The target is the peptide maturation system acyl carrier-related protein from Ruminiclostridium.

Target sequence: MEREEVVKKLINMFNDMFNKKIDNTMSDEHYFSNKLGISPRELVYYFLEVETQYGVRIPEKCIADGSFCTINKTADILLSLN

Starting antibody Fv, with heavy-chain (H:) and light-chain (L:) residues numbered sequentially along each chain: VH: QVQLQESGPGLVAPSQSLSITCTVSGFSRTYNLINWVRQPPGKGLEWLGMILPYGLAYYNSALKSRLSISKDNSKSQVFLKMNSLHTDDTARYYCARDLRGSMDYWGQGTTLTVSS VL: DIVLTQSPASLSASVGETVTITCRASGNIENVLAWYQQKQGKSPQLLVYSASNLADGVPSRFSGSGSGTQYSLKINSLQPEDFGSYYCQHGSGNWDTFGGGTKLEIK

The predicted pose of the binder on its target:
């Protein structure tokens, strides 16, 4: 997987799922920030959709420990999985 | 294939505590969003709370002081606990899977009667 | 918190008639609204999600519509199996809520 393609796909998924128009300048913004503006429940929905689209299992602790917190951090997690 | 099944004590005295278990099966993964909903006889549906995959729970604010929702992923079980029971807590209790704000799979429900 | 006001509370109709049940939200719920059917003694069953999408296996005589704060469930050409109770529901953030229900009875 190439990182730039992962980030692009993650942004497209976020925008489609939450009817937003974020771009890669916001890839370091926290999901709960004013700019991205989603709730913990919505983050769970996004987490599950990312797993589905990539066919992977992401450890649940990634949400609990704050690792699943930005588009860029999510990309880091996906690139570290096999 | 997806199934949810509630089990509980059936009959409980006032002031006691309730524990109802929701056993889930047929899901492709251990983490699901699970709601608890009750229905008193002849009445409408009342949402009690939900548990997110990693254990964060939300509760109906009117009941929050008496409710606790937890889970055991190793057994594919979700637990509803309610303290200080009243006769008004007599109802059928359901668990249901949340999918993006809707409840797409429901258990059959288990009836709780609170009576002396 | 969002409050759902469902109307009418009860409705009598004959087989073959068309009926409409409404659900009004106290605030904009952006089409995050579901409809459930509950037959007596049974668990609720999902009919409609996201305001207008039919759940799998639901007959096409059911349809959901609406936006913002106003939503409707329409049942065309009522069948004997359609009698029962209907509930709208909204779930977002840390909160879920149901409408008060509509009991649909045979005339």
């Amino acid at each position: 997987m190439e990182r730039e393609e992962v980030v692009k796909k993650l942004i497209n998924m976020f925008n489609d799922m939450f009817n937003k128009k974020i771009d890669n300048t916001m890839s370091d913004e926290h999901y709960f920030s004013n700019k991205l503006g989603i709730s913990p429940r919505e983050l769970v929905y996004y987490f599950l959709e990312v797993e589905t689209q990539y066919g992977v299992r992401i450890p649940e602790k990634c949400i609990a420990d704050g690792s699943f917190c930005t588009i860029n951090k999510t990309a880091d997690i996906l690139l570290s999985l096999n | 294939q997806v199934q949810l099944q509630e089990s509980g004590p059936g009959l409980v005295a006032p002031s006691q505590s309730l524990s109802i278990t929701c056993t889930v099966s047929g899901f492709s993964r251990t983490y699901n969003l699970i709601n608890w909903v009750r229905q008193p006889p002849g009445k409408g549906l009342e949402w009690l709370g939900m548990i997110l995959p990693y254990g964060l729970a939300y509760y109906n604010s009117a009941l929050k002081s008496r409710l606790s929702i937890s889970k055991d992923n190793s057994k594919s079980q979700v637990f509803l606990k309610m303290n200080s029971l009243h006769t008004d807590d007599t109802a059928r209790y359901y668990c249901a899977r949340d999918l993006r704000g809707s409840m797409d799979y429901w258990g059959q429900g288990t009836t709780l009667t609170v009576s002396s | 918190d969002i409050v759902l006001t469902q109307s009418p509370a009860s409705l009598s109709a004959s087989v073959g008639e068309t009926v409409t049940i409404t659900c009004r939200a106290s605030g904009n719920i952006e089409n995050v609204l579901a409809w459930y059917q509950q037959k007596q003694g049974k668990s609720p069953q999902l009919l409609v999600y996201s305001a207008s999408n039919l759940a799998d296996g639901v007959p096409s005589r059911f349809s959901g519509s609406g936006s913002g704060t106003q939503y409707s469930l329409k049942i065309n050409s009522l069948q004997p199996e359609d009698f029962g109770s209907y509930y709208c529901q909204h779930g977002s953030g840390n909160w879920d809520t149901f409408g008060g229900g509509t009991k649909l009875e045979i005339k």

All structures and effects below were computed by a structure prediction model, not measured, and may not reflect real binding.

## Mutant 1: H:G101Y

The substitution H:G101Y, in CDR-H3, was predicted to be beneficial, and the mutant became the new parent sequence. H:Gly101 had offered the target only a backbone hydrogen bond to target Tyr45. H:Tyr101 kept that bond and added a side chain that lay against target Arg41, Glu42 and Tyr45, with a further hydrogen bond to Glu42. Some contacts were lost nearby: H:Leu33 no longer touched target Val44 or Tyr45, and L:Gly93 gave up its backbone hydrogen bond to Arg41. The likely reason for the net gain is that a large aromatic side chain with a polar hydroxyl filled a place where glycine had no side chain at all.

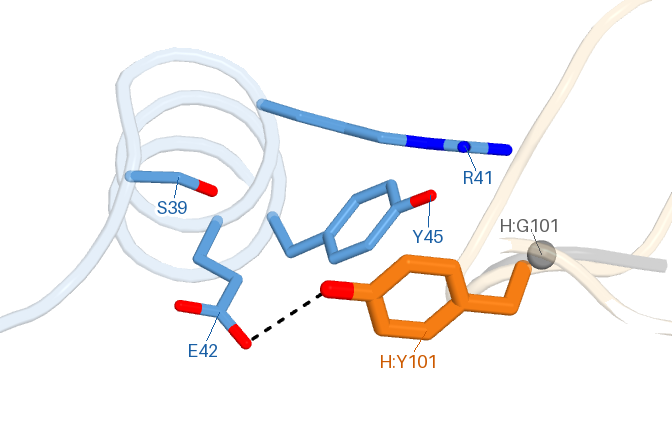
Close-up of H:G101Y with target Ser39, Arg41, Glu42 and Tyr45; the old side chain is gray, the new one orange and the target's residues blue. The close-ups each come from a single predicted structure, whose polar contacts are dashed; the discussion ignores those that don't recur across predictions.

## Mutant 2: H:Y31D and H:Y58R

This mutant combined H:Y31D in CDR-H1 with H:Y58R in the CDR-H2 region. It ranked far worse than the parent sequence, which was kept. In the parent model, H:Tyr31 rested against target Phe47, Leu48 and Glu60. H:Asp31 lost those contacts and sat near Glu60, which carries the same negative charge. H:Tyr58 had only grazed target Pro40, and H:Arg58 made no lasting contact with the target. New contacts from H:Leu33 to Val44 and Tyr45, and from H:Pro53 to Pro40, did not make up the difference. An acidic residue beside greasy side chains and a glutamate is a plausible cause, but the two substitutions were not tested apart here.

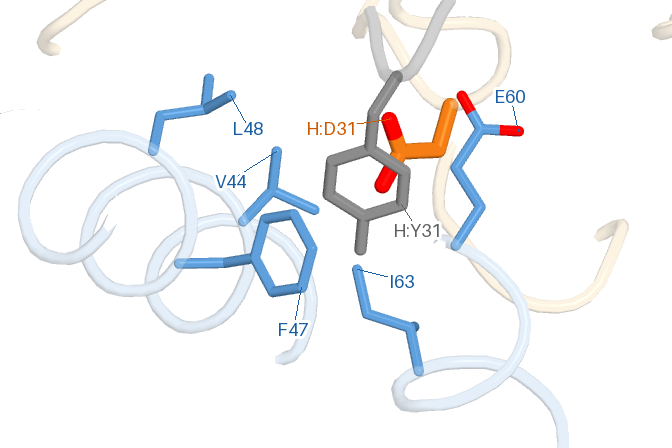
Close-up of H:Y31D with target Val44, Phe47, Leu48, Glu60 and Ile63.

## Mutant 3: H:L52D and L:S92W

With H:L52D in CDR-H2 and L:S92W in CDR-L3 made together, the mutant was predicted to bind more weakly, and the parent sequence stayed in place. H:Leu52 had lain against target Pro40 and Arg41; H:Asp52 kept only the Pro40 contact, and the model showed no salt bridge to Arg41. On the light chain, L:Ser92 had made a backbone hydrogen bond to Arg41, whereas L:Trp92 met that residue only lightly. H:Tyr31 also lost target Phe47, while contacts to Phe32, Val44 and Ala64 appeared elsewhere. The weaker hold on Arg41 may explain the result, though the share owed to each substitution is unknown.

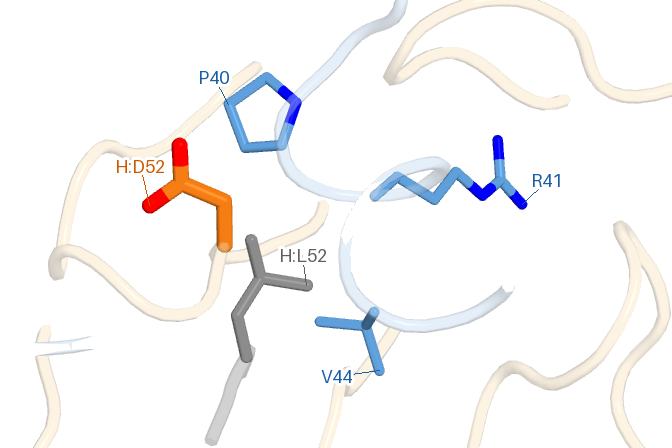
Close-up of H:L52D with target Pro40, Arg41 and Val44.

## Mutant 4: L:D96N

The substitution L:D96N, in CDR-L3, was predicted to be neutral, so the parent sequence did not change. L:Asp96 had formed a salt bridge with target Arg41. L:Asn96, of similar size but uncharged, replaced it with a hydrogen bond to the same arginine. H:Tyr54 also shifted its contacts, reaching Pro40 and letting go of Ala64. The retained polar contact probably compensated for the missing charge.

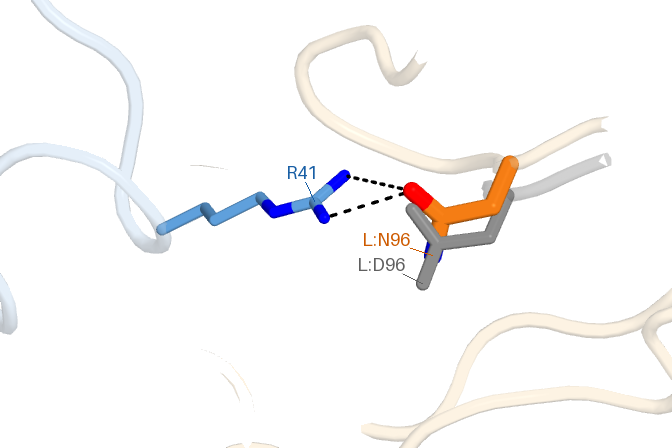
Close-up of L:D96N with target Arg41.

## Mutant 5: H:Y31P

At the CDR-H1 position already seen in mutant 2, H:Y31P alone ranked about level with the parent sequence and was not carried forward. H:Pro31 still touched target Phe47 and Leu48, losing only the contact with Glu60 that H:Tyr31 had made. The side chain of H:Tyr54 gained a hydrogen bond to the backbone of Pro40. Proline is smaller than tyrosine but also nonpolar and uncharged, which suits two hydrophobic neighbours and may be why the loss of the aromatic ring cost so little in the prediction.

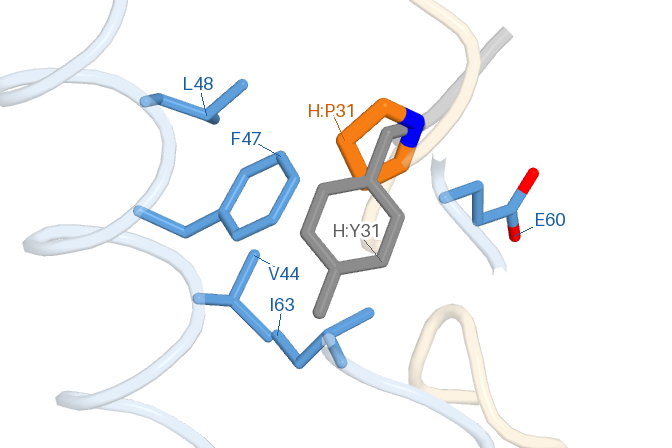
Close-up of H:Y31P with target Val44, Phe47, Leu48, Glu60 and Ile63.

## Mutant 6: L:G93Y

Placing a tyrosine in CDR-L3 with L:G93Y made no real difference to the predicted ranking, and the parent sequence was retained. L:Gly93 sat at the margin of the interface, lightly touching target Ser39 and Arg41. L:Tyr93 touched the same two residues just as lightly. The added bulk apparently found no new partner, in contrast to the tyrosine at H:101.

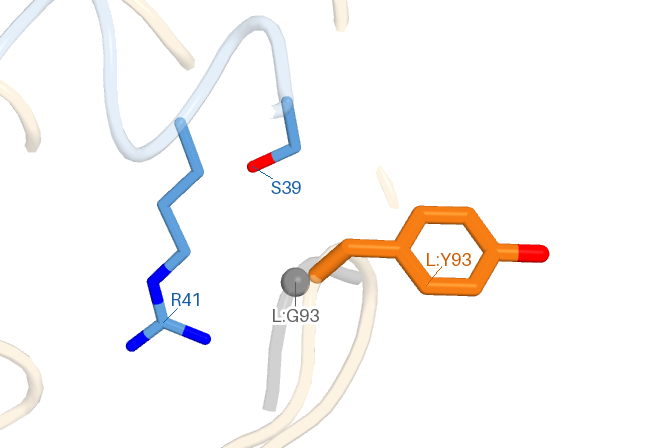
Close-up of L:G93Y with target Ser39 and Arg41.

## Mutant 7: H:D98S and L:S92T

This mutant paired H:D98S in CDR-H3 with L:S92T in CDR-L3, and it was predicted to be strongly deleterious. The parent sequence was kept. H:Asp98 had held target Arg41 through a salt bridge and target Tyr45 through a hydrogen bond. H:Ser98 retained only packing contact with Tyr45. L:Thr92 moved its backbone hydrogen bond from Arg41 to Ser39, while L:Gly91 and L:Gly93 gained backbone hydrogen bonds to Arg41. H:Tyr101 lost its contact with that arginine. Loss of the negative charge facing Arg41 is the likeliest reason, although this pair alone cannot rule out a contribution from L:S92T.

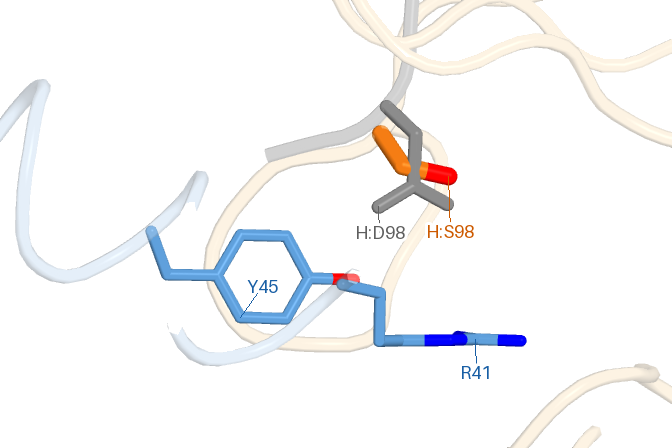
Close-up of H:D98S with target Arg41 and Tyr45.

## Mutant 8: H:S28K and H:T30K

Two lysines entered CDR-H1 in this mutant, through H:S28K and H:T30K. Together they were predicted to be neutral, and neither was carried forward. H:Lys28 kept the backbone hydrogen bond to target Arg57 that H:Ser28 had made. H:Thr30 had lightly touched Arg57 and Glu60; H:Lys30 stayed near Glu60 only, without a modelled salt bridge. H:Tyr54 gained contacts with Pro40, while H:Tyr101 lost packing against Glu42. The new positive charges found no firm acidic partner in the model, which fits the lack of a gain.

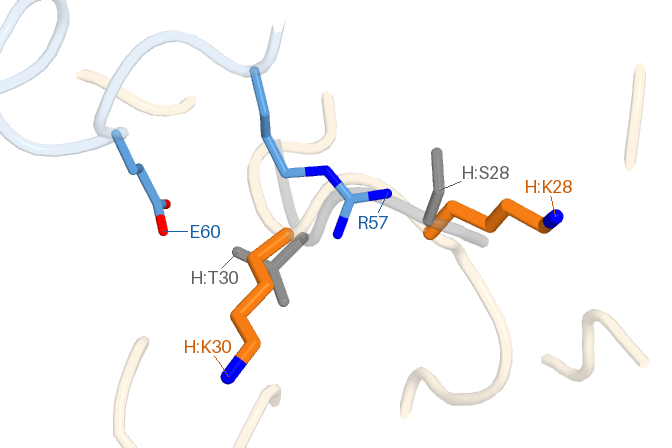
Close-up of H:S28K and H:T30K with target Arg57 and Glu60.

## Mutant 9: H:R29Y

The CDR-H1 substitution H:R29Y ranked about the same as the parent sequence, which remained unchanged. This was despite a clear loss of contacts. H:Arg29 had touched target Leu48, Glu51 and Arg57 and formed a salt bridge with Glu51, whereas H:Tyr29 made no stable contact with the target. H:Tyr31 did gain contact with Glu51. That is little replacement for a salt bridge, so the contacts do not fully explain the neutral prediction.

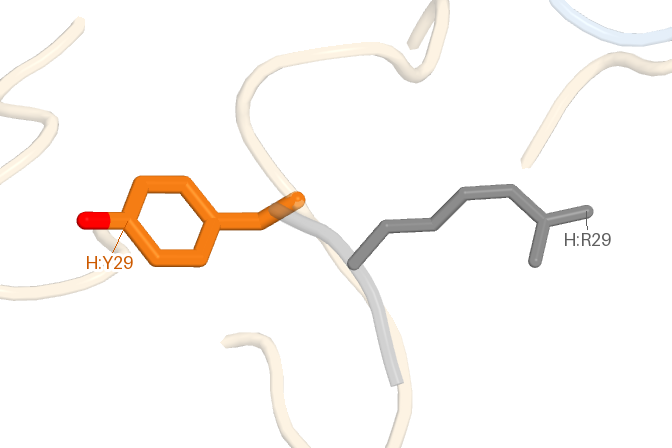
Close-up of H:R29Y with the old binder laid onto the new pose; no target residue is close enough to be drawn.

## Mutant 10: H:S28N and H:L99R

Combining H:S28N in CDR-H1 with H:L99R in CDR-H3 had no appreciable predicted effect, and the parent sequence stood. H:Asn28 lost the backbone hydrogen bond to target Arg57 that H:Ser28 had supplied. H:Leu99 had been only loosely in touch with Tyr45 and Leu48, while H:Arg99 settled against Leu48. One contact was lost and another grew firmer; whether the two effects cancelled cannot be told from the pair.

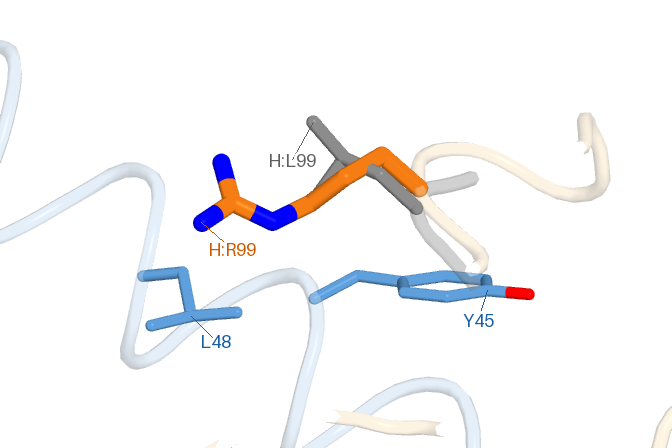
Close-up of H:L99R with target Tyr45 and Leu48.

## Mutant 11: H:D98Y

Here H:Asp98, the CDR-H3 residue also changed in mutant 7, became tyrosine with no other substitution. H:D98Y was predicted to be strongly deleterious, and the parent sequence was kept. The salt bridge to target Arg41 and the hydrogen bond to target Tyr45 belonged to H:Asp98. With H:Tyr98, the model did not settle on a binding arrangement it could trust, so no replacement contacts can be described. Tyrosine is bulkier than aspartate and has no negative charge to offer Arg41; either property could account for the large predicted loss.

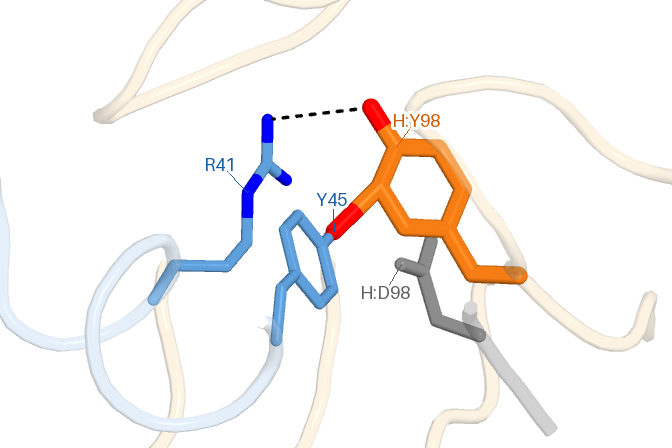
Close-up of H:D98Y with target Arg41 and Tyr45.

## Mutant 12: H:R100K

The conservative CDR-H3 substitution H:R100K was predicted to be neutral and was not carried forward. H:Arg100 had made slight contact with target Met17, Tyr45 and Glu49. H:Lys100 formed a salt bridge with Glu49 in the model. Both side chains are long and positively charged, which may be why the ranking hardly moved even though the modelled contact looked stronger.

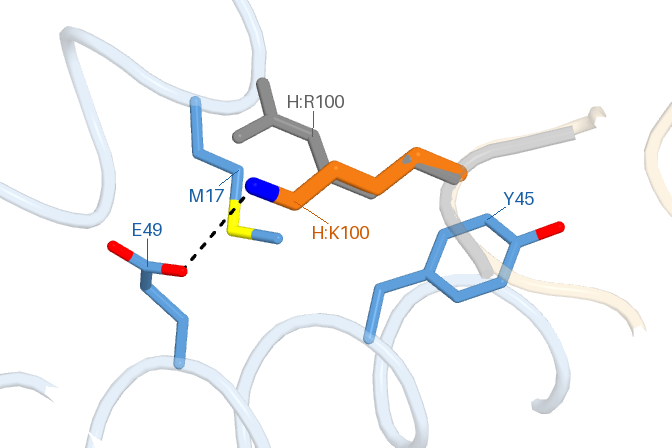
Close-up of H:R100K with target Met17, Tyr45 and Glu49.

## Mutant 13: H:L33I

In CDR-H1, H:L33I was predicted to bind more tightly than the parent sequence, and isoleucine was carried forward. H:Leu33 had been in contact with target Arg41 alone. H:Ile33 touched Arg41, Val44 and Tyr45, while H:Tyr54 lost its contact with Ala64. Leucine and isoleucine are equally greasy and nearly equal in size, so the gain probably came from the different shape of the side chain, which met more of the target's helix in the model.

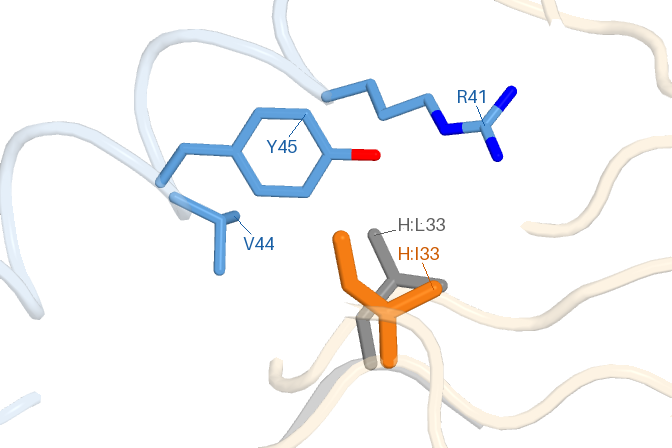
Close-up of H:L33I with target Arg41, Val44 and Tyr45.

## Mutant 14: H:T30N and H:Y54E

This mutant joined H:T30N in CDR-H1 to H:Y54E in CDR-H2. It ranked better, and both substitutions entered the parent sequence. Their own contacts did not improve: H:Thr30 had a hydrogen bond to target Glu60 that H:Asn30 reduced to a light touch, and H:Glu54 lay against Ile63 as H:Tyr54 had. The visible gain was at the neighbouring H:Arg29, whose side chain formed a salt bridge with Glu60 and a hydrogen bond to the backbone of Ile58. Those contacts may account for the improvement, but the model does not show which substitution brought them about.

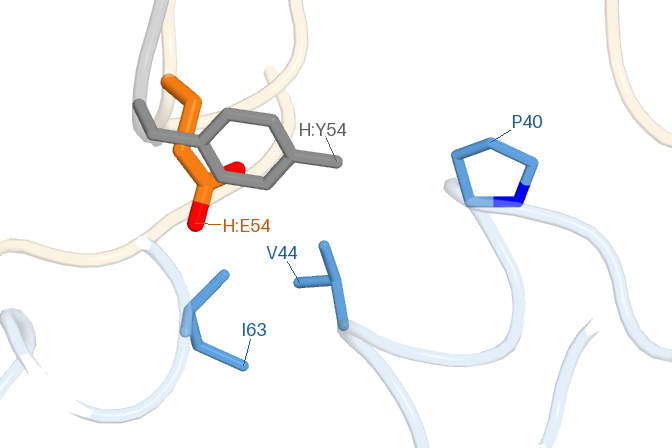
Close-up of H:Y54E with target Pro40, Val44 and Ile63.

## Mutant 15: L:D96N

L:D96N was tried again, now in the updated parent sequence, and was once more predicted to be neutral. The parent sequence kept its aspartate. As before, the salt bridge from L:Asp96 to target Arg41 gave way to a hydrogen bond from L:Asn96. In both backgrounds, a polar side chain of this size appeared sufficient, with or without the charge.

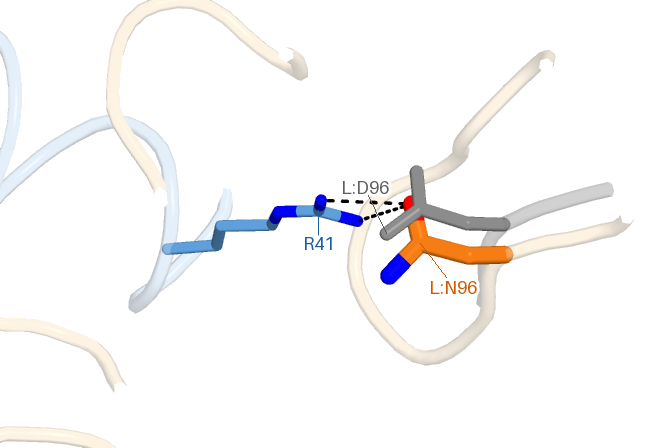
Close-up of L:D96N with target Arg41.

## Mutant 16: H:R29Y

Repeated in the updated parent sequence, H:R29Y was predicted to be deleterious, and arginine was retained. By this stage H:Arg29 had salt bridges with target Glu51 and Glu60 and a side-chain hydrogen bond to the backbone of Ile58, despite lying close to the like-charged Arg57. H:Tyr29 still touched Phe47, Glu51, Arg57 and Glu60 and formed a hydrogen bond with Glu51, but it could form no salt bridge. H:Ile33 also lost Tyr45. The missing positive charge between two glutamates probably mattered more here than in mutant 9, where H:Arg29 had only the salt bridge with Glu51 to lose.

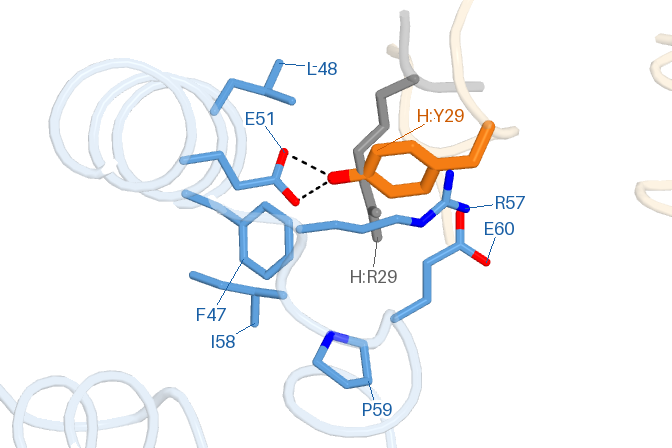
Close-up of H:R29Y with target Phe47, Leu48, Glu51, Arg57, Ile58, Pro59 and Glu60.

## Mutant 17: H:L52Y

The CDR-H2 substitution H:L52Y left the predicted ranking about where it was, so leucine stayed in the parent sequence. H:Tyr52 kept the contacts of H:Leu52 with target Pro40 and Arg41 and added a side-chain hydrogen bond to the backbone of Arg41. Meanwhile H:Arg29 lost its contacts with Glu51 and its hydrogen bond to Ile58, and H:Phe27 and H:Ser28 picked up new contacts nearby. The local gain may have been offset by those losses in CDR-H1.

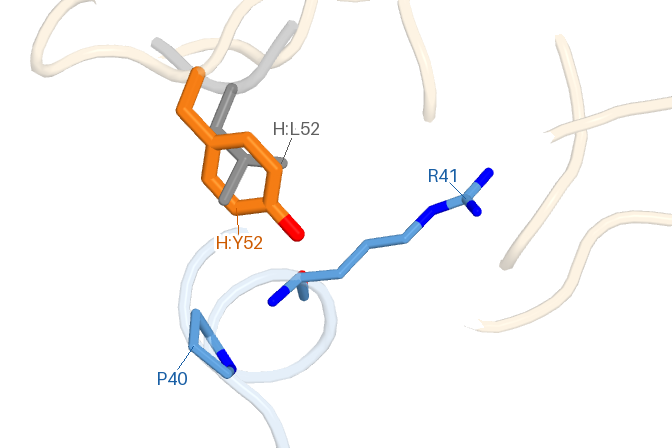
Close-up of H:L52Y with target Pro40 and Arg41.

## Mutant 18: H:Y31L

H:Y31L, in CDR-H1, was predicted to be neutral, and the parent sequence kept its tyrosine. H:Tyr31 had touched target Val44, Phe47, Leu48 and Glu60; H:Leu31 held all of these except Val44. H:Glu54 gained contact with Ala64, while H:Arg29 lost packing against Glu51 and H:Ile33 lost Arg41. Leucine is nonpolar like much of this patch, which probably let it stand in for the aromatic ring.

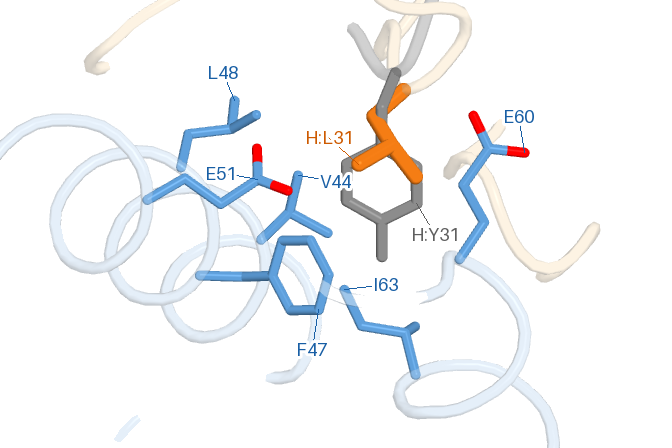
Close-up of H:Y31L with target Val44, Phe47, Leu48, Glu51, Glu60 and Ile63.

## The best design

The best design was the parent sequence left standing after mutant 18. It carried H:G101Y, H:L33I, H:T30N and H:Y54E, with the light chain unchanged, and was predicted to bind far more tightly than the start.

Final Fv, heavy and light chains: VH: QVQLQESGPGLVAPSQSLSITCTVSGFSRNYNIINWVRQPPGKGLEWLGMILPEGLAYYNSALKSRLSISKDNSKSQVFLKMNSLHTDDTARYYCARDLRYSMDYWGQGTTLTVSS VL: DIVLTQSPASLSASVGETVTITCRASGNIENVLAWYQQKQGKSPQLLVYSASNLADGVPSRFSGSGSGTQYSLKINSLQPEDFGSYYCQHGSGNWDTFGGGTKLEIK

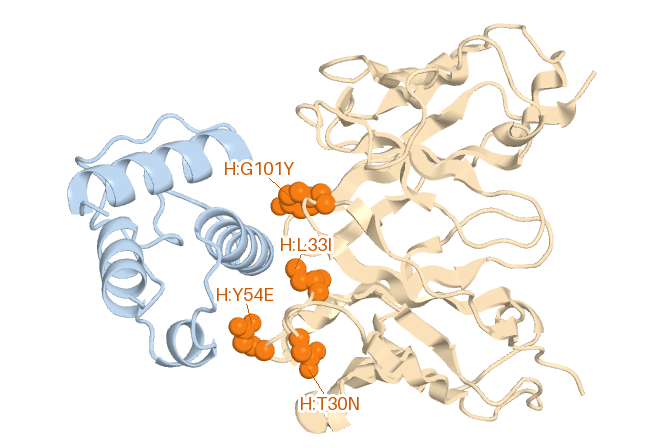
The whole final complex, with the target in pale blue, the binder in pale orange, and the side chains that differ from the start as orange spheres.

## What this target wants from a binder

The predictions favor a binder that grips target Arg41 with an acidic residue in CDR-H3. H:Asp98 was the most sensitive position tested: tyrosine alone was strongly deleterious, as was serine when paired with L:S92T. L:Asp96 met the same arginine, but asparagine served about as well there, so a polar side chain seems to be enough.

Next to this, the predictions favor a tyrosine at H:101, reaching Arg41, Glu42 and Tyr45, and a branched, greasy isoleucine at H:33 against Arg41, Val44 and Tyr45. At H:31, facing Phe47 and Leu48, tyrosine, proline and leucine ranked alike, so a nonpolar surface appears to matter more than an aromatic ring. Aspartate is best avoided there, though its poor result came together with H:Y58R. At H:52, leucine and tyrosine were equally acceptable; aspartate ranked worse, but only in company with L:S92W.

A positive charge at H:29 is favored once it can reach both Glu51 and Glu60; before that, tyrosine did as well. Asparagine at H:30 and glutamate at H:54 helped as a pair, and their separate worth is unknown. At H:100, arginine and lysine near Glu49 were interchangeable. Extra bulk at L:93 brought nothing, nor did the paired changes that put lysines at H:28 and H:30, so effort is better spent on the positions that meet Arg41, the hydrophobic helix surface and the glutamates.